Scientist: The target is a polyketide cyclase/dehydrase/lipid transport protein from Actinomycetes: MRSVVVCGPRGDEDVWDRYVRPARWPEWSPQIRSVDYPAETLAASTSGIVHGPAGLRVEFEVLDVVEQAAVRSWSWSVSAAGLRMHLRHTVEAAGTGTKTGLTVSGFAPAVLGYLPIARLALHRLVS

The starting antibody Fv, numbered sequentially along its heavy (HC) and light (LC) chains, is: VH: EVQLQQSGAELVKPGASVKLSCTASGFTDKSYHIHWVKQRPEQGLEWIGRISPLFGIIRYDPKFQGKATITADTSSNSAYLQVSSLTSEDTAVYYCARLNIKTNAMDYWGQGTSVTVSS VL: DIQMTQTTSSLSASLGDRVTISCRASQDISKLLNWYQQKPDGTVKLLIYYASKLQSGVPSRFSGSGSGTDYSLTISNLEQEDVATYFCQQGYNQVVTFGGGTKLEIK

This is the structural model for those sequences.
Amino acid sequence: MRSVVVCGPRGDEDVWDRYVRPARWPEWSPQIRSVDYPAETLAASTSGIVHGPAGLRVEFEVLDVVEQAAVRSWSWSVSAAGLRMHLRHTVEAAGTGTKTGLTVSGFAPAVLGYLPIARLALHRLVS
Amino acid sequence: EVQLQQSGAELVKPGASVKLSCTASGFTDKSYHIHWVKQRPEQGLEWIGRISPLFGIIRYDPKFQGKATITADTSSNSAYLQVSSLTSEDTAVYYCARLNIKTNAMDYWGQGTSVTVSS
Amino acid sequence: DIQMTQTTSSLSASLGDRVTISCRASQDISKLLNWYQQKPDGTVKLLIYYASKLQSGVPSRFSGSGSGTDYSLTISNLEQEDVATYFCQQGYNQVVTFGGGTKLEIK
């Protein structure tokens, strides 16, 4: 299990909106080209598909979405070529900006390979 | 053509268990959920639970925790519902349905399996 | 758990009529609301998903609307084959629930 924390100037309401609207994921996540998802915003127990560069296909299931708390969070399970990870995202205000957290667990080589990409994406998320 | 074929009708005694099957054919993608739905005579639809075979995630309505057990066998494209400690309240038709993850809706339903609990 | 209420349990109408079936959720379900038709022989068919989207192969006389907690299914130009029970279903949280159903009959 590995954790990443990134802070930035973007307001926490917009950071949260960028998280819970899969159509916005390509705006900040460089590995995401498009998302197949059945709703406008994330809901627990829904599933979808992330399409990345070079035909990369990542299947996912949303586990929970907690919006009614001082620290908002959501979690999901993802699978690419049978390699699975569990991710938990947090969002909280930091002054006029945002502090984001990400916890990743799963198959260790996949987790370690993902962390640099995740750090870049989180930096873009909050900038 | 996408089809969900369910196992045949069951006549069972109180206290026993029954295991119902649901076999998918014509599916080109394994990215779906299988749901189980109960309907008592002349009553509405009651959700039991579902399985996400890709992730192995199972969810139950709390009313069926400990009563129902949902499993899947991806090699045979089958899902199963076991109902234990049968009583007259378990007399119902049991449906399986495929949830399409792109719509979040049950777009194909099996024909239903009638279970009768009789002493 | 999210309760789904269909206050009308049965409805009688004439061929060619327009009928509307209502469904209310106990909380906002963000349009994650589906409509199903169950024929008298028990056959169940998806009609509408995501509150208003028509499923492939379903006649355009079926339509859905709503948001938040209030949803409806409309059948225009009622036909004999529309004799069925209609269920709403929420897919918003981890526990799926159905409405109690609305039985439609032709008089």

Colleague: Every structure and outcome here is a computed prediction, not an assay result.

Scientist: In the first trial, HC Lys102 in CDR-H3 only grazes target Asp36, Tyr37, Pro38 and Ile49. Is binding impaired by HC K102F?

Colleague: Not at all; it's predicted to be enhanced. Phe102 packs against target Asp36 and Ile49, probably offering a broader nonpolar surface than flexible lysine. This variant becomes the parent sequence.

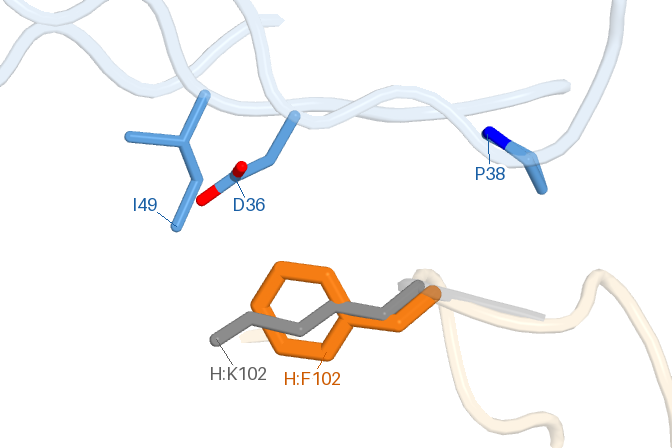
HC K102F beside target Asp36, Pro38 and Ile49, with the old side chain gray, the new orange and the target blue. Throughout, dashed lines are the polar contacts of just the one model drawn; the discussion ignores those that don't recur across predictions.

Scientist: HC His33 in CDR-H1 hydrogen-bonds to target Ser47, while HC Phe55 in CDR-H2 lies against target strand residues Glu59, Phe60, Glu61, Ser77, Val78 and Ser79. What happens to binding with HC H33L + F55L?

Colleague: It likely drops sharply. Leu33 cannot make the hydrogen bond, and Leu55 no longer packs against target Glu59 or Ser77. Either edit could be responsible.

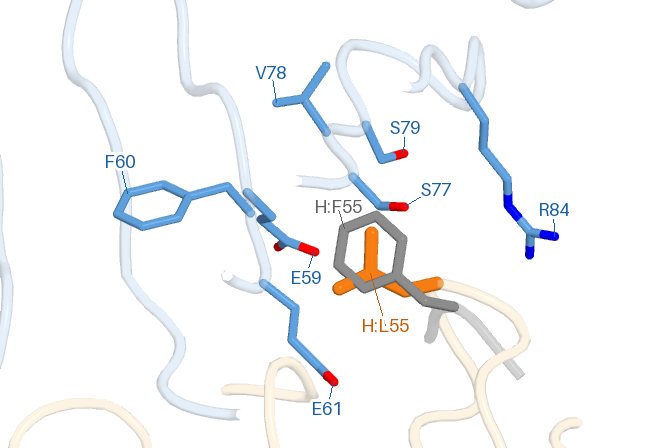
HC F55L beside target Glu59 to Glu61 and Ser77 to Ser79.

Scientist: Is binding lost with HC H33S, which keeps a polar group at the position facing target Ser47?

Colleague: Yes, predicted binding declines steeply. Ser33 makes no steady contact, probably because it is too short.

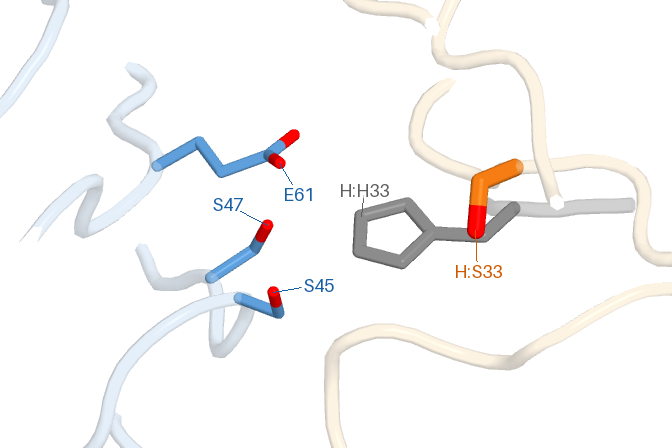
HC H33S near target Ser45, Ser47 and Glu61.

Scientist: Evaluate the effect on affinity of HC H33L alone, replacing that same partner of target Ser47.

Colleague: Predicted affinity decreases greatly, and no reliable bound arrangement emerges. Taken with serine, this suggests the position needs both histidine's reach and its hydrogen bonding.

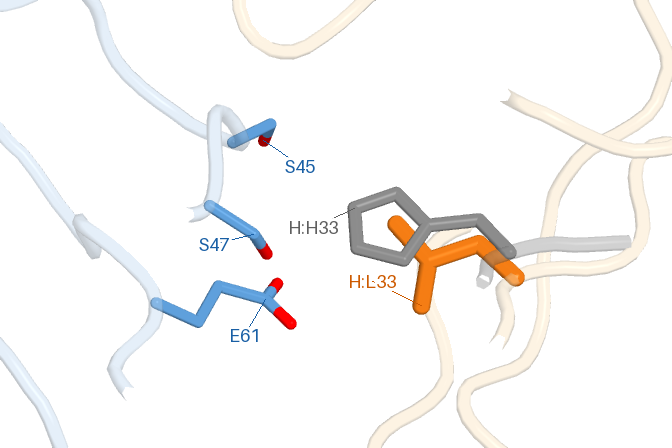
HC H33L, overlaid on the earlier design's pose, near target Ser45, Ser47 and Glu61.

Scientist: HC Ser31 in CDR-H1 hydrogen-bonds to target Glu59, and LC Gln94 in CDR-L3 to the backbone of target Leu63. Does HC S31Y + LC Q94T weaken or strengthen the association?

Colleague: It strengthens it in the model. Tyr31 packs against target Ile49 and Glu59 and hydrogen-bonds to Arg57 and Glu59. Thr94 nestles against target Ser45 with a hydrogen bond. Pairing packing with polar contacts may outweigh the lost salt bridge from HC Asp29 to target Arg57, though neither edit can take sole credit. Both join the parent sequence.

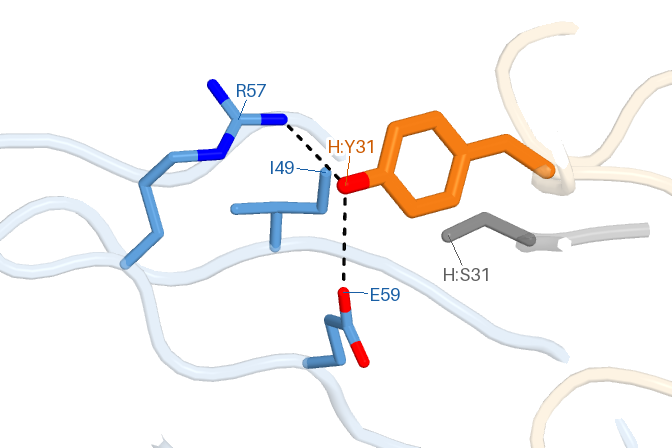
HC S31Y beside target Ile49, Arg57 and Glu59.

Scientist: HC Ile57 in CDR-H2 rests against target Glu61. Is HC I57P likely to strengthen binding?

Colleague: No, it probably weakens it. Pro57 has no lasting contact, and the hydrogen bonds from HC His33 to target Ser47 and HC Ser52 to target Glu61 disappear. Proline's constrained backbone may reshape the loop.

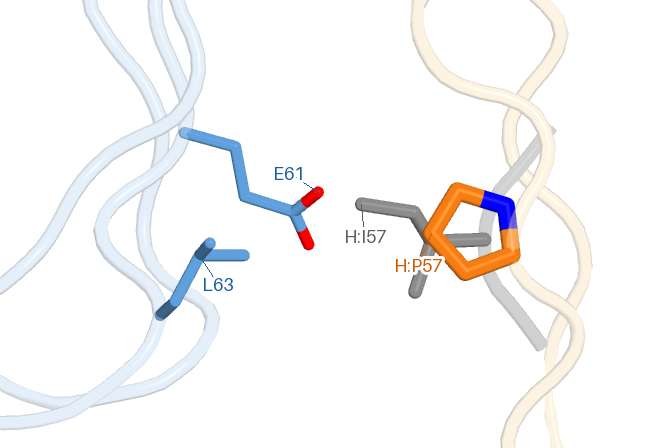
HC I57P near target Glu61 and Leu63.

Scientist: LC Lys31 in CDR-L1 has no steady contact with the target. Is binding impaired by LC K31N?

Colleague: No, it's predicted to be about the same. Asn31 doesn't engage the target either, which likely explains the tolerance. The parent sequence keeps lysine.

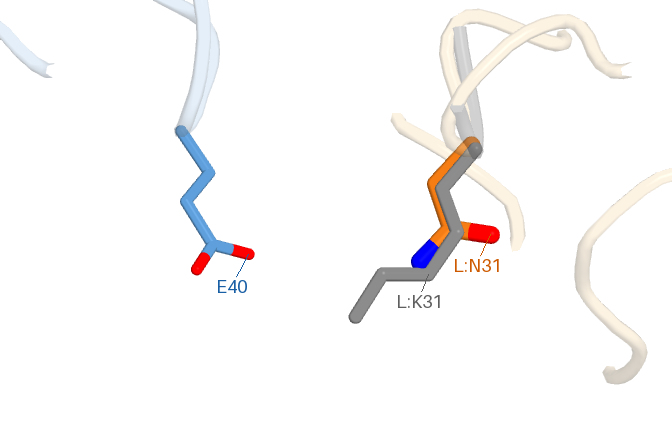
LC K31N near target Glu40.

Scientist: HC Phe55 now also packs against target Arg84 and hydrogen-bonds to it through the backbone, while LC Thr94 holds target Ser45. What happens to binding with HC F55T + LC T94Q?

Colleague: It likely goes down. Thr55 keeps the backbone bond and adds a hydrogen bond to target Glu61, but gives up the broad packing. Gln94 trades target Ser45 for Ala44 and the Leu63 backbone. The new bonds apparently don't compensate, though the edits' shares are unclear.

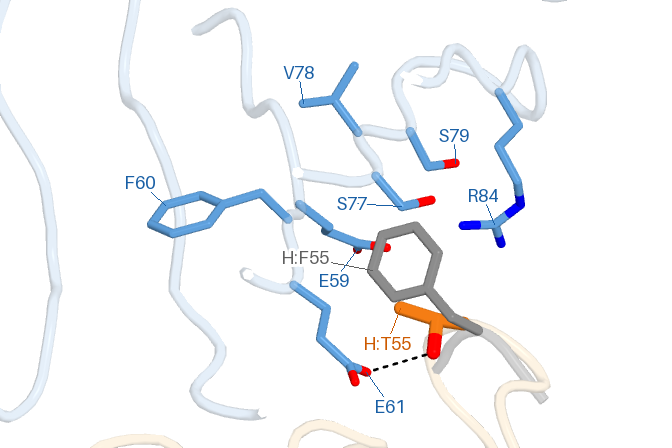
HC F55T beside target Glu59 to Glu61, Ser77 to Ser79 and Arg84.

Scientist: LC Tyr50 in CDR-L2 packs against target Ala39 and hydrogen-bonds to the Glu40 backbone; LC Thr94 contacts target Ser45. Is binding lost with LC Y50V + T94Y?

Colleague: Yes, modelled binding declines. Val50, short and without a hydroxyl, merely brushes target Pro38, and Tyr94 lies against target Ala44 instead of Ser45. Each gives up a hydrogen bond, so either may contribute.

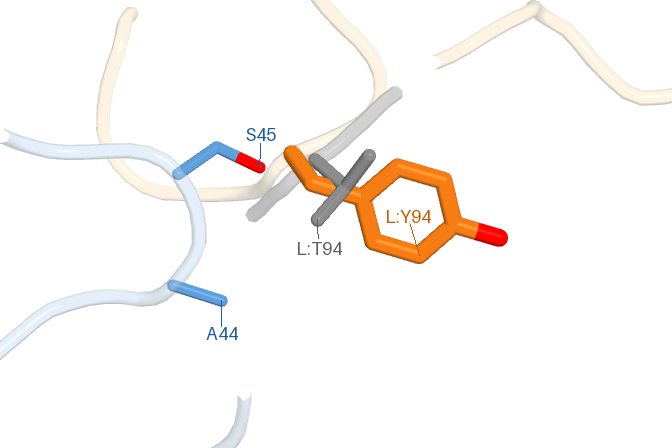
LC T94Y beside target Ala44 and Ser45.

Scientist: In CDR-H3, HC Ile101 packs against target Ser47, and HC Thr103 skims target Pro38. How does HC I101L + T103F affect affinity?

Colleague: Predicted affinity falls sharply. The complex has no dependable placement, so contacts can't explain it. Altered branching at 101 or added bulk at 103 might spoil the fit.

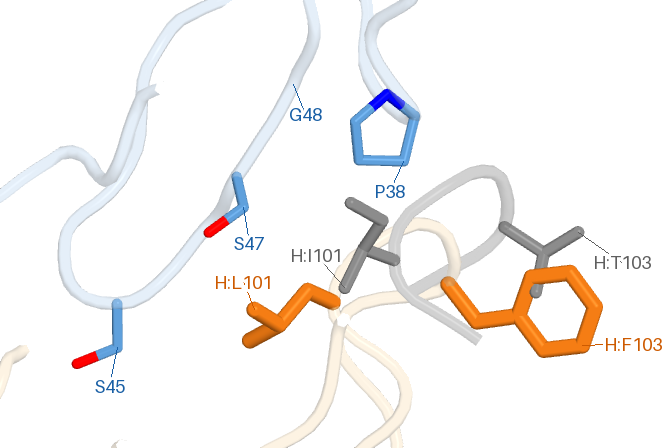
HC I101L + T103F near target Pro38, Ser45, Ser47 and Gly48.

Scientist: HC Phe55 spans its patch of target strands, whereas LC Tyr92 in CDR-L3 hardly meets target Ala43 and Ala44. Does HC F55W + LC Y92S weaken or strengthen the association?

Colleague: It's predicted to weaken it. Trp55 covers the same residues but lacks the backbone bond to target Arg84, and Ser92 remains peripheral. The larger ring may shift the loop, although the serine could matter too.

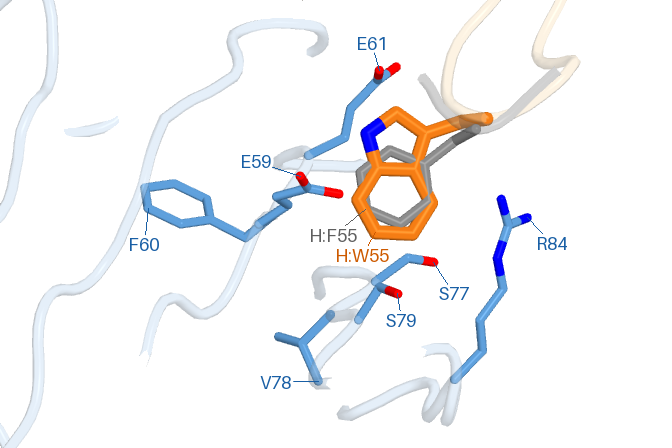
HC F55W beside target Glu59 to Glu61, Ser77 to Ser79 and Arg84.

Scientist: HC Ile101 sits against target Ser47, and LC Ser30 in CDR-L1 just brushes target Thr41. Is HC I101S + LC S30T likely to strengthen binding?

Colleague: No, it probably weakens it greatly, and the model finds no trustworthy binding arrangement. Losing isoleucine's bulk is a plausible cause, but the edits aren't separated.

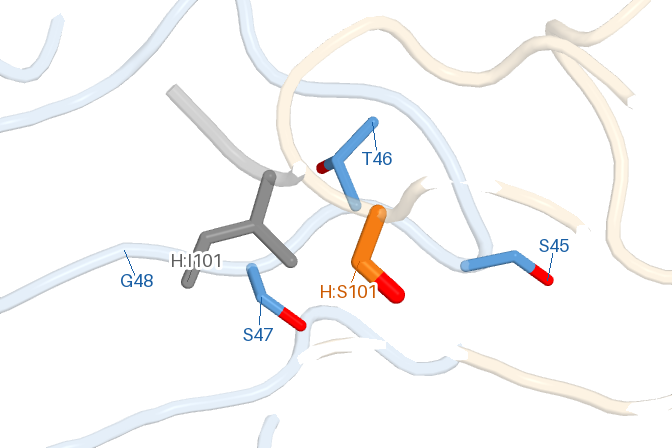
HC I101S near target Ser45, Thr46, Ser47 and Gly48.

Scientist: Is binding impaired by HC I101P alone, at that same contact with target Ser47?

Colleague: Yes, severely, in the prediction. Pro101 still packs against target Ser47, but HC Tyr31 exchanges its hydrogen bonds to target Arg57 and Glu59 for one to the Phe60 backbone. Isoleucine's particular shape may help position the surrounding loops.

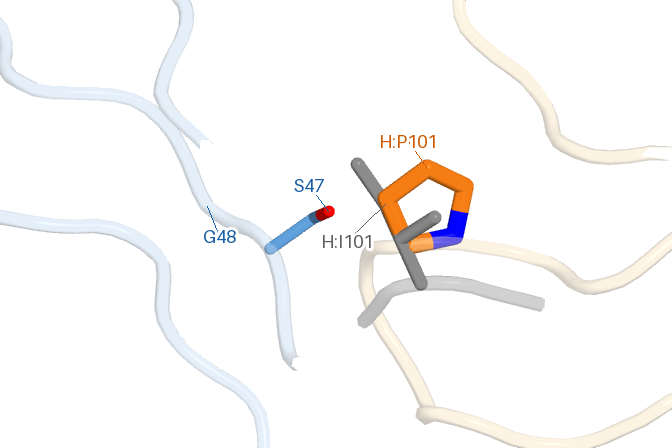
HC I101P beside target Ser47 and Gly48.

Scientist: HC Asn104 in CDR-H3 packs against target Pro38. What happens to binding in the HC N104L variant?

Colleague: It likely goes down. Leu104 keeps that contact, but LC Leu32 and Tyr50 stop packing against target Ala39, and HC Phe55 loses its backbone bond to target Arg84. Despite new contacts elsewhere, leucine seems to unsettle the fit against this target loop.

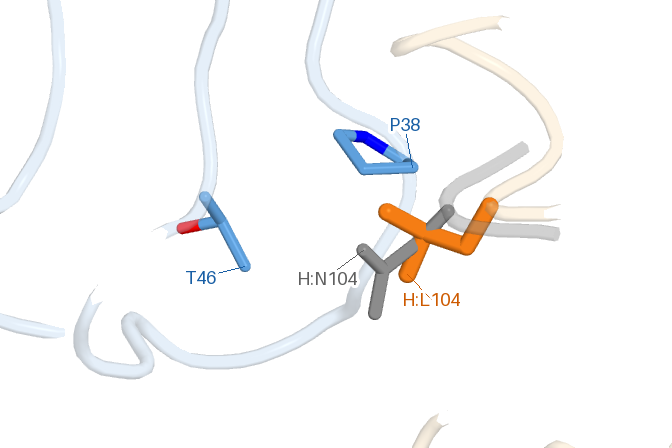
HC N104L near target Pro38 and Thr46.

Scientist: LC Leu32 in CDR-L1 packs against target Ala39, and HC Phe55 against the target strands. Is binding lost with HC F55L + LC L32F?

Colleague: Yes, computed binding declines. Phe32 adds target Ala43, but Leu55 stops packing against target Glu59, Val78 and Arg84. HC Tyr31 and Ser52 also lose hydrogen bonds to target Glu59 and Glu61, respectively. Reduced coverage at 55 may contribute, though neither edit is isolated.

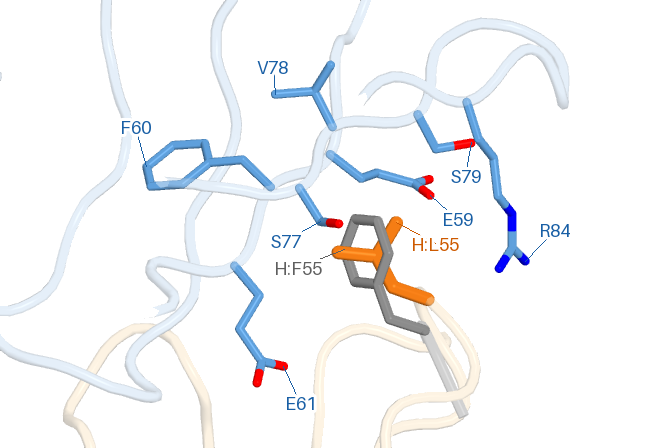
HC F55L beside target Glu59 to Glu61, Ser77 to Ser79 and Arg84.

Scientist: Starting from those same contacts, evaluate the effect of HC F55Y + LC L32N on affinity.

Colleague: Predicted affinity decreases greatly. Tyr55 hydrogen-bonds to the backbone of target Phe60 but stops packing against Ser77 to Ser79 and Arg84, while Asn32 scarcely reaches target Ala39 and Ala43. Added polarity may cost packing at either site.

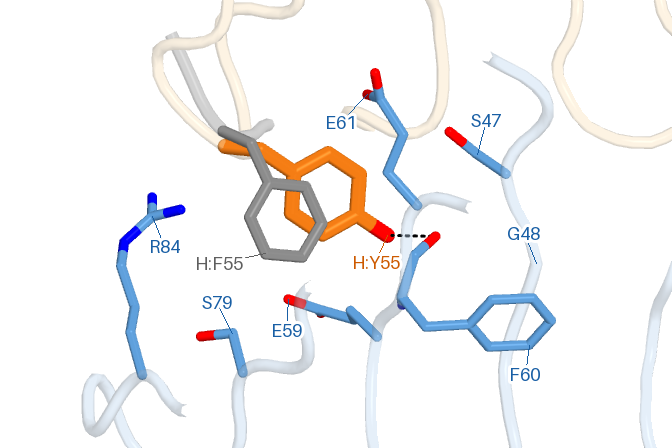
HC F55Y near target Glu59, Phe60, Glu61, Ser79 and Arg84.

Scientist: Which design is best overall?

Colleague: The one carrying HC S31Y + HC K102F + LC Q94T, predicted to bind far better than the start, with a confidently modelled interface: VH: EVQLQQSGAELVKPGASVKLSCTASGFTDKYYHIHWVKQRPEQGLEWIGRISPLFGIIRYDPKFQGKATITADTSSNSAYLQVSSLTSEDTAVYYCARLNIFTNAMDYWGQGTSVTVSS VL: DIQMTQTTSSLSASLGDRVTISCRASQDISKLLNWYQQKPDGTVKLLIYYASKLQSGVPSRFSGSGSGTDYSLTISNLEQEDVATYFCQQGYNTVVTFGGGTKLEIK

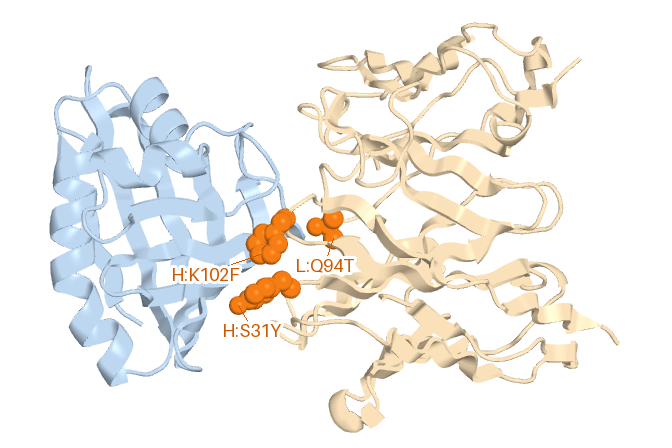
The final complex, with the target pale blue, the binder pale orange and the changed side chains as orange spheres.

Scientist: What does this target want from a binder?

Colleague: The predictions favor aromatic rings laid across its strands, with well-placed hydrogen bonds alongside. Single edits support HC Phe102 against target Asp36 and Ile49, HC His33 and Ile101 at target Ser47, HC Ile57 against target Glu61, and polar HC Asn104 at target Pro38.

Paired edits suggest, less firmly, HC Phe55 across the strands bearing target Glu59 and Ser77, HC Tyr31 reaching target Arg57 and Glu59, and small, polar LC Thr94 at target Ser45. They also favor keeping LC Leu32 and Tyr50 against target Ala39. In the final model, HC Lys30 and Arg50 supply positive charges for target Glu59 and Glu61, respectively, though neither is varied.

The predictions argue against proline at HC 57 or 101, shortening HC His33 or making it nonpolar, and trading broad packing for an extra hydrogen bond.